A small, lysine-rich protein poses an awkward chemical problem: a binder has to cover a shallow-looking stretch of proline, valine and methionine while accommodating the charged side chains and glycine backbone around it. The target is small ribosomal subunit protein uS19, and the binder is a nanobody, numbered sequentially along its chain. Structures and binding outcomes alike are computed here, not measured.

Target sequence: MPRSIKKGPFVDNHLIKKVEKAVAGNDKRPIKTWSRRSMIVPEMVGLTIAVHNGRLHVPVYVTENMVGYKLGEFAATRTFRGHSGDRKAKGAEESKASE

Starting nanobody: QVQLQESGGGLVQAGGSLRLSCVASGRITDGDLDVWFRQAPGKERKFVAAIWLTSIKNAESVKGRFTISRDNAKNTVHLQMNSLKPEDTAVYYCHSIYADTEAKYWGKGTQVTVSS

In silico complex, binder last:
């Protein structure tokens, strides 16, 4: 079969429906999705899409320069929960102190 | 492997017009995402316009002046640029994401210089 002309770049149906509803209603509230592989399309620009990273929905404010990238590229995956001793545990914002 | 080739850049006076073309070496369809970006020296690449299916989005800075279009029969995406300003001076890149493969391609860019 040759290329299907009915399909655009991959965008999950449940996501594009939420996007269309938000645009039509001028709703700026974040849209939750699990679809890390959906492509960012022009309709999404100016919306906040909260993309699941395996643990949390990471809010991604979609800018014009993101069009054509996948949502998951802007929601870093968190595979290490055992490293909770990061800069939050140090109590210093700038971590410049030698300790 | 698809090649994208921009053309139509050049030197133009402020208030003038240019028409950029981006010719793909393979077929294009309405389901593909086609985007124009531009990059001024020392600045980040900035979105200009995109077309997907029947949807078009223009950057606010070019709204009403630039028009993106697609000619599938010629495998070409166009950017009609009217009322050009010196701040439109940049290298213009076409960018395509193919619907069926999700493959992403960039053109080499074409220089647009708008003199005052």
């Amino acid at each position: 079969m040759p290329r299907s002309i009915k399909k655009g770049p991959f965008v999950d149906n449940h996501l594009i429906k939420k996007v269309e509803k938000a645009v039509a209603g001028n709703d700026k509230r974040p849209i939750k999705t699990w679809s890390r592989r959906s492509m960012i399309v022009p309709e999404m620009v100016g919306l906040t899409i909260a993309v699941h990273n395996g643990r949390l929905h990471v809010p991604v404010y979609v800018t014009e320069n993101m069009v054509g990238y996948k949502l998951g590229e802007f929601a870093a995956t968190r595979t290490f929960r055992g490293h909770s001793g990061d800069r939050k545990a140090k109590g210093a914002e700038e971590s410049k102190a030698s300790e | 492997q698809v090649q994208l080739q921009e053309s139509g850049g050049g030197l133009v006076q402020a208030g003038g017009s240019l028409r950029l073309s981006c010719v793909a070496s393979g077929r294009i369809t309405d389901g593909d995402l086609d985007v124009w970006f531009r990059q001024a020296p020392g600045k980040e690449r900035k979105f200009v316009a995109a077309i997907w299916l029947t949807s078009i989005k223009n950057a606010e800075s070019v709204k009403g002046r630039f028009t993106i279009s697609r000619d599938n029969a010629k495998n070409t995406v166009h950017l009609q640029m009217n009322s050009l300003k010196p701040e439109d001076t940049a290298v213009y890149y076409c960018h395509s994401i193919y619907a069926d493969t999700e493959a992403k391609y960039w053109g080499k860019g074409t220089q647009v210089t708008v003199s005052s």

In the starting model, binder CDR1 reaches target Arg3 and Ile5 at one end and Pro42 and Val67 at the other. CDR2 covers target Pro9, Val41 and Pro42, and the framework leans on the helical Glu64 and Asn65. CDR3 meets the target's loop residues Met39, Gly68 and Lys70.

The first step changes binder alanine 50 to asparagine, tryptophan 52 to leucine and alanine 99 to tyrosine. Ala50 grazes target Pro42 and Val67, Trp52 covers Pro9, Val41, Pro42 and Glu43, and Ala99 rests on Gly8. The variant ranks worse than the start. It has no reliable placement on the target, and the three changes cannot be judged separately.

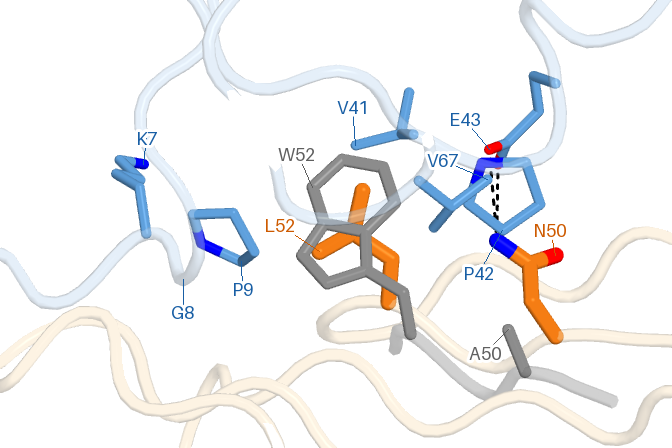
Binder tryptophan 52 to leucine and alanine 50 to asparagine near target Pro9, Pro42 and Val67, with old side chains gray, new ones orange and target residues blue. These views use one predicted model apiece and draw its polar contacts as dashes; the text follows the consensus of the predictions, so the two can differ.

Step two changes only alanine 50 to asparagine, at the CDR2 position that brushes target Pro42 and Val67. This also ranks worse, again with an uncertain placement. A larger, polar amide may fit poorly among these neighbors. The start remains the best design so far.

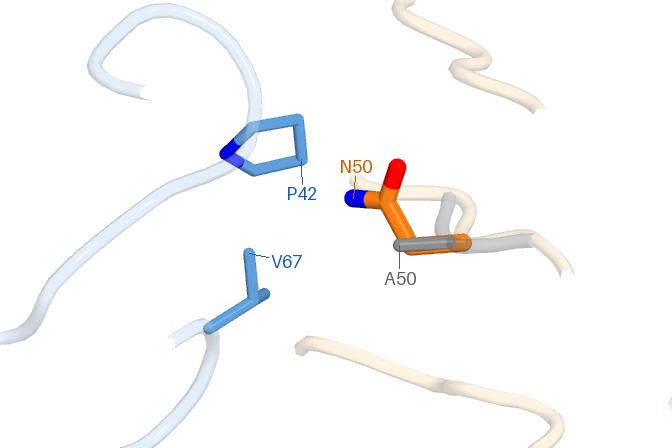
Binder alanine 50 to asparagine, overlaid on the earlier pose, beside target Pro42 and Val67.

Step three combines leucine 33 to isoleucine, alanine 50 to asparagine and alanine 99 to glycine. Binder Leu33 lies against target Pro42 and Val67, Ala50 skims the same pair, and Ala99 meets Gly8. The combination ranks better, and all three changes carry forward.

The nanobody settles differently. Its Ile33 adds target Pro9 and Val41 to the old contacts, Asn50 presses on Pro42, and Gly99 skims Lys7 through Phe10. Binder Lys104 now lies along target Gly68 and Tyr69, while Arg27 loses its backbone hydrogen bond to Arg3 and Phe47 lets go of Asn65. Since Asn50 hurt alone, the gain seems to need at least one of its companions.

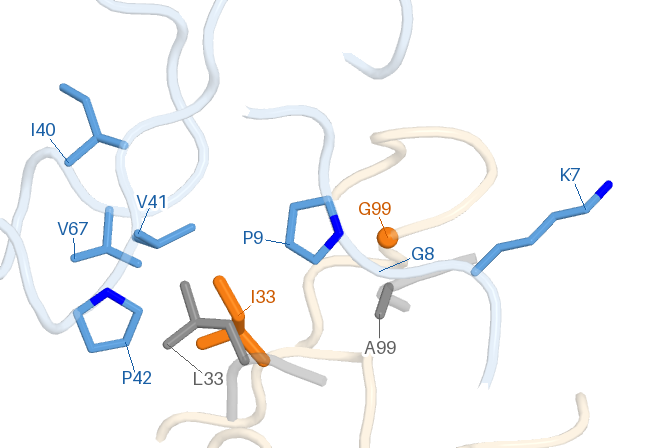
Binder leucine 33 to isoleucine and alanine 99 to glycine, with target Gly8, Pro9, Val41, Pro42 and Val67.

Step four changes tryptophan 52 to leucine, replacing the CDR2 ring that spans target Pro9, Val41, Pro42 and Glu43. The ranking is about the same, so the change is not kept. With some repositioning of the binder, leucine loses Glu43 but holds the other three, suggesting that a smaller hydrocarbon is enough for this nonpolar surface.

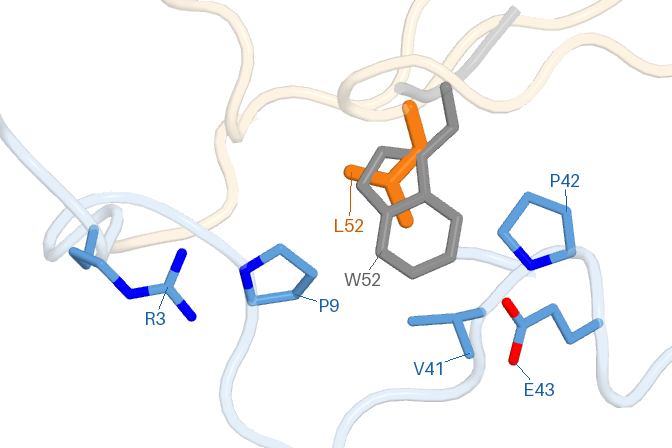
Binder tryptophan 52 to leucine beside target Pro9, Val41, Pro42 and Glu43.

Step five changes glycine 99 to serine and glutamate 102 to tyrosine, both in CDR3. Gly99 lightly touches target Lys7 through Phe10, and Glu102 lies against Met39 and forms a salt bridge with Lys70. The pair ranks far worse, with no dependable binding geometry. Losing the charge that pairs with Lys70 is a plausible cause, though the serine may contribute.

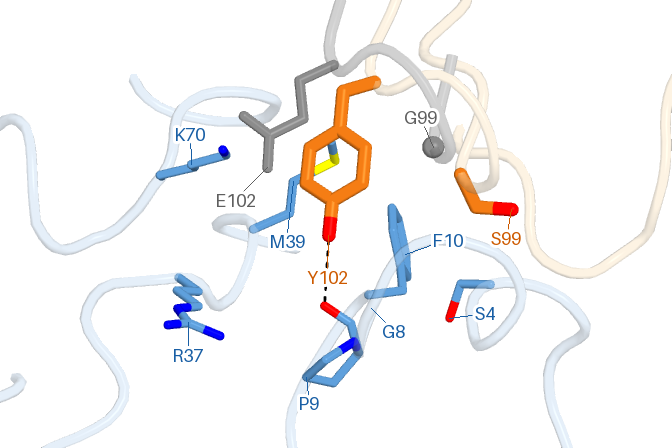
Binder glutamate 102 to tyrosine and glycine 99 to serine, with target Gly8, Pro9, Met39 and Lys70.

Step six pairs tryptophan 52 to leucine with threonine 54 to serine. Trp52 still covers target Pro9 and Val41 through Glu43, while Thr54 makes no consistent contact. This variant ranks better and becomes the best design so far. Binder Leu52 holds target Pro9, Val41 and Pro42, and Ser54 stays clear of the target. Leucine alone was neutral, so serine appears to make the difference in its company, although the contacts do not show how.

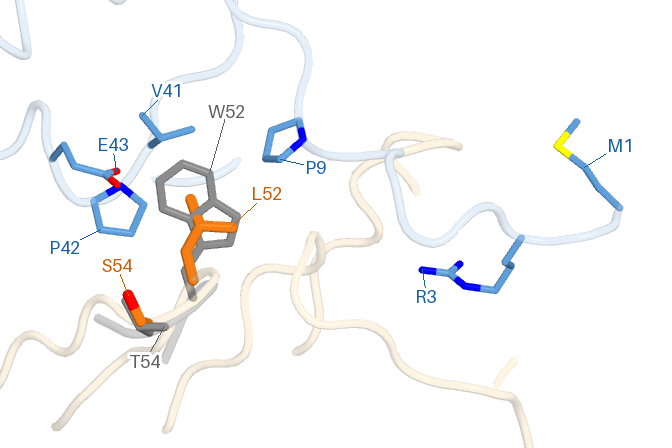
Binder tryptophan 52 to leucine and threonine 54 to serine, with target Pro9, Val41, Pro42 and Glu43.

Step seven changes glycine 31 to threonine, aspartate 32 to leucine and tyrosine 98 to serine. Binder Gly31 brushes target Lys7, Gly8 and Pro9, Asp32 forms a salt bridge with Arg3, and Tyr98 lies against that same arginine. The result ranks far worse and cannot be placed with confidence. Arg3 loses both a countercharge and an aromatic neighbor, and position 31 gains bulk, any of which could matter.

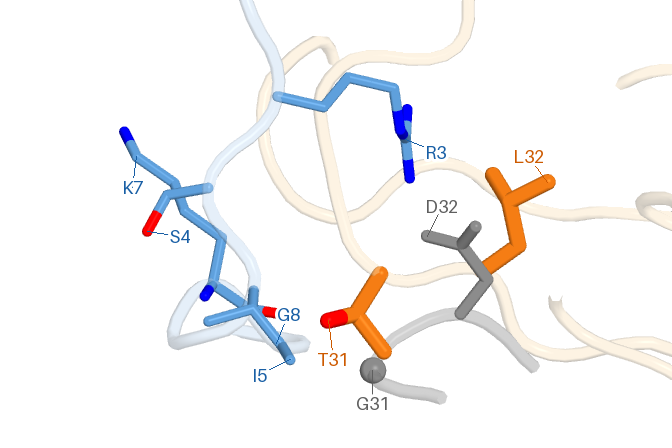
Binder glycine 31 to threonine and aspartate 32 to leucine, overlaid on the earlier pose, near target Arg3, Lys7 and Gly8.

Step eight changes glycine 99 to tyrosine, where CDR3 only skims target Gly8, Pro9 and Phe10. It ranks better, and the tyrosine is kept. Binder Tyr99 lies against target Lys7, Gly8 and Pro9. A flat ring probably suits this loop because glycine leaves its backbone accessible, while proline and the lysine stem offer hydrocarbon surface.

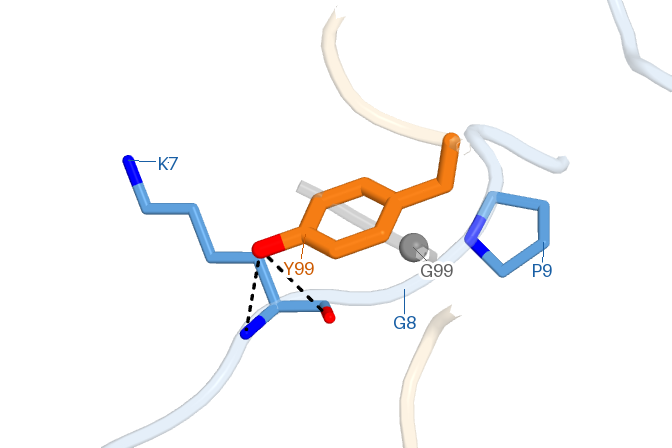
Binder glycine 99 to tyrosine beside target Lys7, Gly8 and Pro9.

Step nine changes lysine 57 to arginine, isoleucine 97 to tyrosine and tyrosine 99 to phenylalanine. Binder Lys57 touches target Pro42, Ile97 nestles against Met39, Val67 and Gly68, and Tyr99 covers Lys7 through Pro9. Together they rank far worse, leaving no trustworthy pose. A ring at 97 may be too large for the space, but the other changes are not cleared.

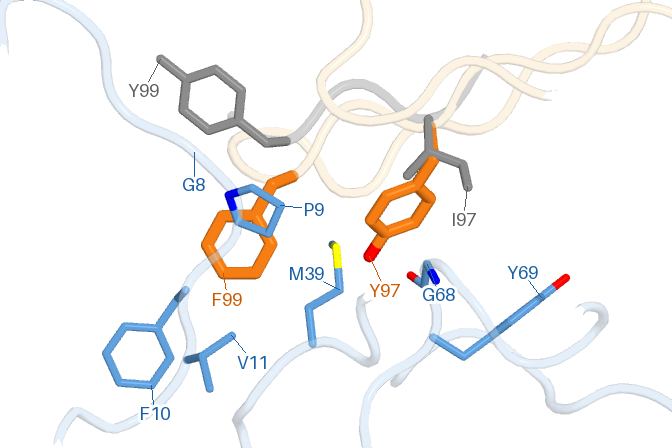
Binder tyrosine 99 to phenylalanine and isoleucine 97 to tyrosine, overlaid on the earlier pose, with target Gly8, Pro9, Met39 and Gly68.

Step ten changes alanine 103 to arginine, at a CDR3 position with no persistent target contact. The ranking hardly moves, and alanine stays. The binder sits somewhat differently, but arginine finds no lasting partner either, which may be why its size and charge are tolerated.

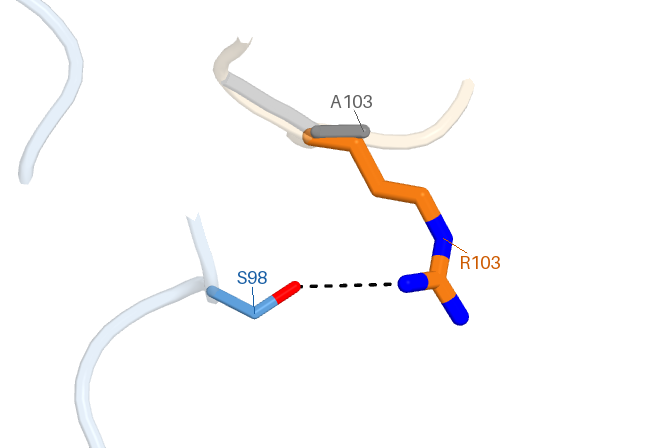
Binder alanine 103 to arginine near target Ser98.

Step eleven changes glycine 31 to histidine, lysine 57 to arginine and tyrosine 99 to arginine. Binder Gly31 grazes target Lys7 through Pro9, Tyr99 lies on that same stretch, and Lys57 meets Pro42. The variant ranks far worse, and its placement is unresolved. Crowding at 31 or a positive charge near the target's lysines could be responsible, though neither is tested alone here.

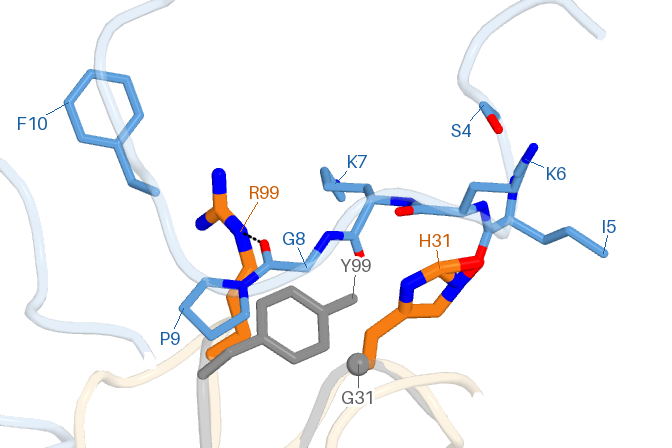
Binder tyrosine 99 to arginine and glycine 31 to histidine, with target Lys6, Lys7, Gly8 and Pro9.

Step twelve changes serine 55 to alanine. This CDR2 serine hydrogen-bonded to target Glu43 at the start but has no regular partner in the best design so far. The two designs rank about level, so serine stays. Alanine makes no stable contact either, and the hydroxyl seems dispensable.

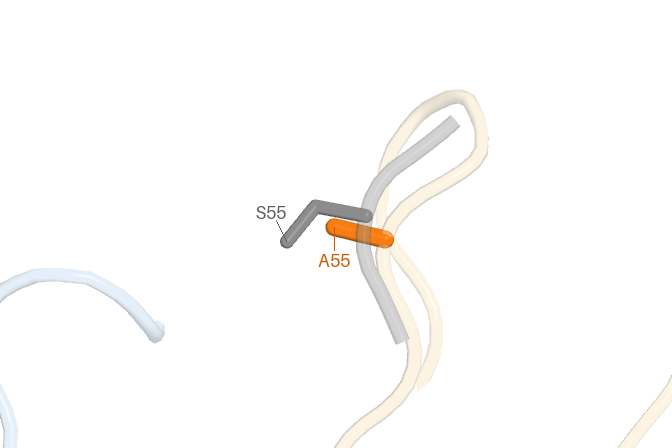
Binder serine 55 to alanine, with no target residue close enough to draw.

Step thirteen changes aspartate 30 to glycine, at a CDR1 position that has no consistent contact with the target. It ranks far worse, and no convincing complex emerges. Direct contacts do not explain this. Glycine may loosen the loop, or the negative charge may help at a distance near the target's basic N-terminus.

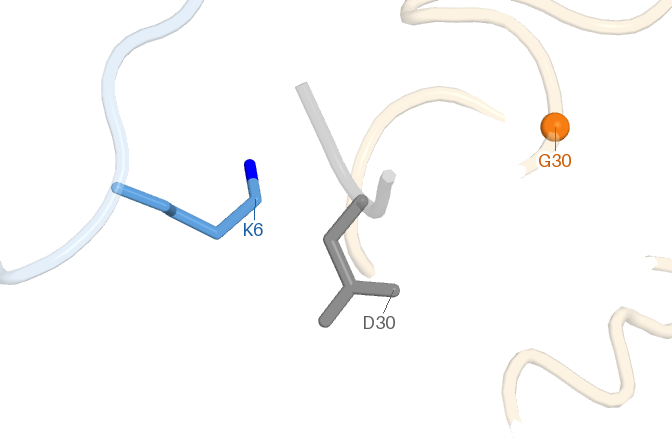
Binder aspartate 30 to glycine, overlaid on the earlier pose, near target Lys6.

Step fourteen changes isoleucine 33 to leucine, asparagine 50 to alanine and tyrosine 99 to serine. Binder Ile33 contacts target Pro9, Pro42 and Val67, Asn50 contacts Pro42, and Tyr99 contacts Lys7 through Pro9. This set ranks far worse, without a reliable pose. It disturbs the nonpolar center and removes a helpful ring at once, so the loss cannot be apportioned.

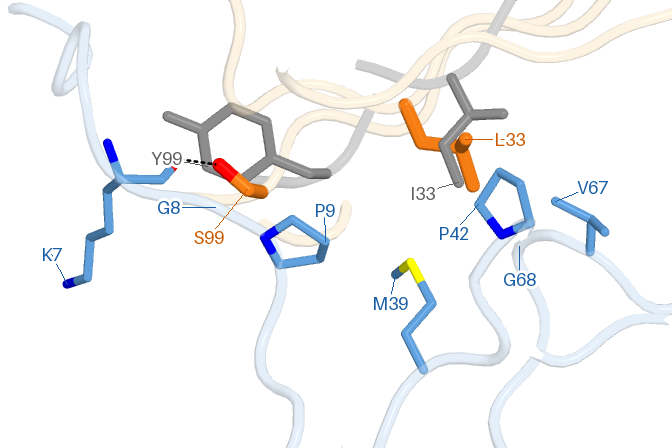
Binder isoleucine 33 to leucine and tyrosine 99 to serine, with target Gly8, Pro9, Pro42 and Val67.

Step fifteen changes glycine 31 to serine, where CDR1 passes lightly over target Lys7, Gly8 and Pro9. The variant ranks far worse, and its position on the target is uncertain. There may be no room for a side chain, or the loop may need backbone angles that favor glycine. Either would fit the earlier variants carrying threonine or histidine here.

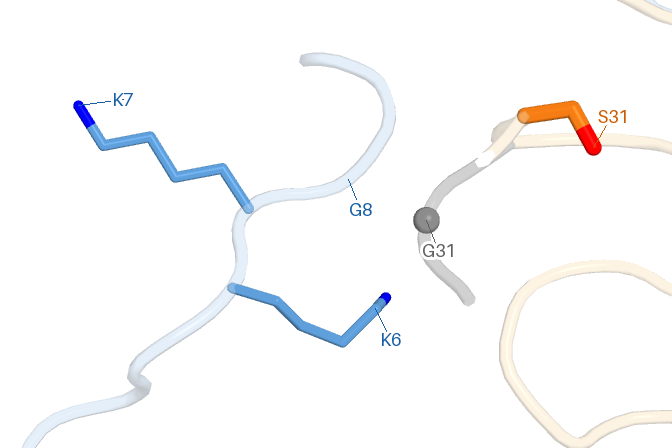
Binder glycine 31 to serine, overlaid on the earlier pose, near target Lys6, Lys7 and Gly8.

Step sixteen changes isoleucine 33 to leucine, amid target Pro9, Pro42 and Val67. This ranks far worse, with no secure placement. The two residues are isomers, so shape is the likely issue: isoleucine branches closer to the backbone. Leucine was workable at the start beside Ala50, but every variant pairing it with Asn50 has lost ground. The preference may therefore depend on that neighbor.

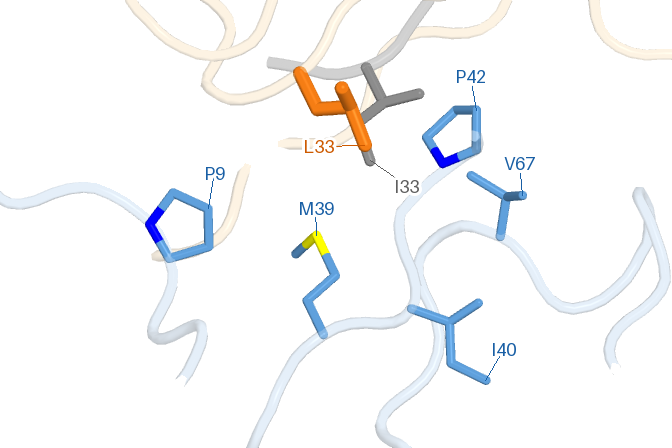
Binder isoleucine 33 to leucine among target Pro9, Pro42 and Val67.

Step seventeen changes tyrosine 99 to histidine, glutamate 102 to leucine and lysine 104 to phenylalanine. Binder Tyr99 covers target Lys7 through Pro9, and Glu102 touches Met39 and pairs with Lys70. Binder Lys104 lies along target Gly68 and Tyr69 and hydrogen-bonds to the Gly68 backbone. The trio ranks far worse and yields no credible pose. Neither leucine nor phenylalanine can make those polar side-chain bonds, a likely cost that cannot be separated from the histidine's effect.

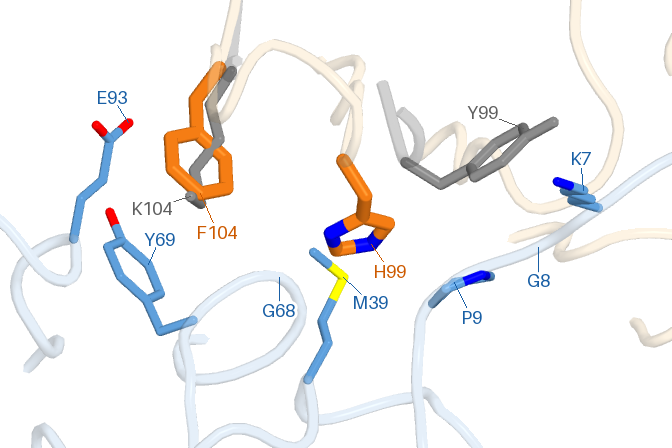
Binder lysine 104 to phenylalanine and tyrosine 99 to histidine, overlaid on the earlier pose, with target Gly8, Pro9, Gly68 and Tyr69.

The best design overall comes from step eight and differs from the start by Ile33, Asn50, Leu52, Ser54 and Tyr99. It ranks far better than the start, and its predicted interface is moderately confident. It also contains all three changes from the first step, a reminder that a change's value depends on its surroundings.

Final nanobody: QVQLQESGGGLVQAGGSLRLSCVASGRITDGDIDVWFRQAPGKERKFVANILLSSIKNAESVKGRFTISRDNAKNTVHLQMNSLKPEDTAVYYCHSIYYDTEAKYWGKGTQVTVSS

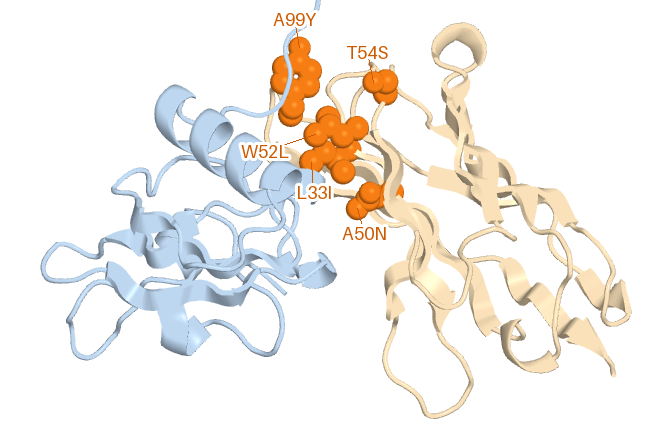
The whole final complex, with the target pale blue, the binder pale orange and side chains that differ from the start as orange spheres.

The predictions favor close nonpolar coverage of target Pro9, Val41, Pro42 and Val67. That means isoleucine at binder position 33 and a hydrophobe such as leucine at 52, accompanied by Ser54, with Asn50 and Lys57 flanking target Pro42. They also favor tyrosine at binder position 99, against the target's Lys7 to Pro9 loop.

The rest of the modelled interface has binder Ile97 against target Met39, Val67 and Gly68, Phe47 against Glu64, Glu102 pairing with Lys70, and Lys104 bonding to the Gly68 backbone. These look worth keeping, though none is tested alone. The clearest things to avoid are a side chain at binder position 31, glycine in place of Asp30, and leucine at 33 alongside Asn50. Binder positions 55 and 103 appear more forgiving.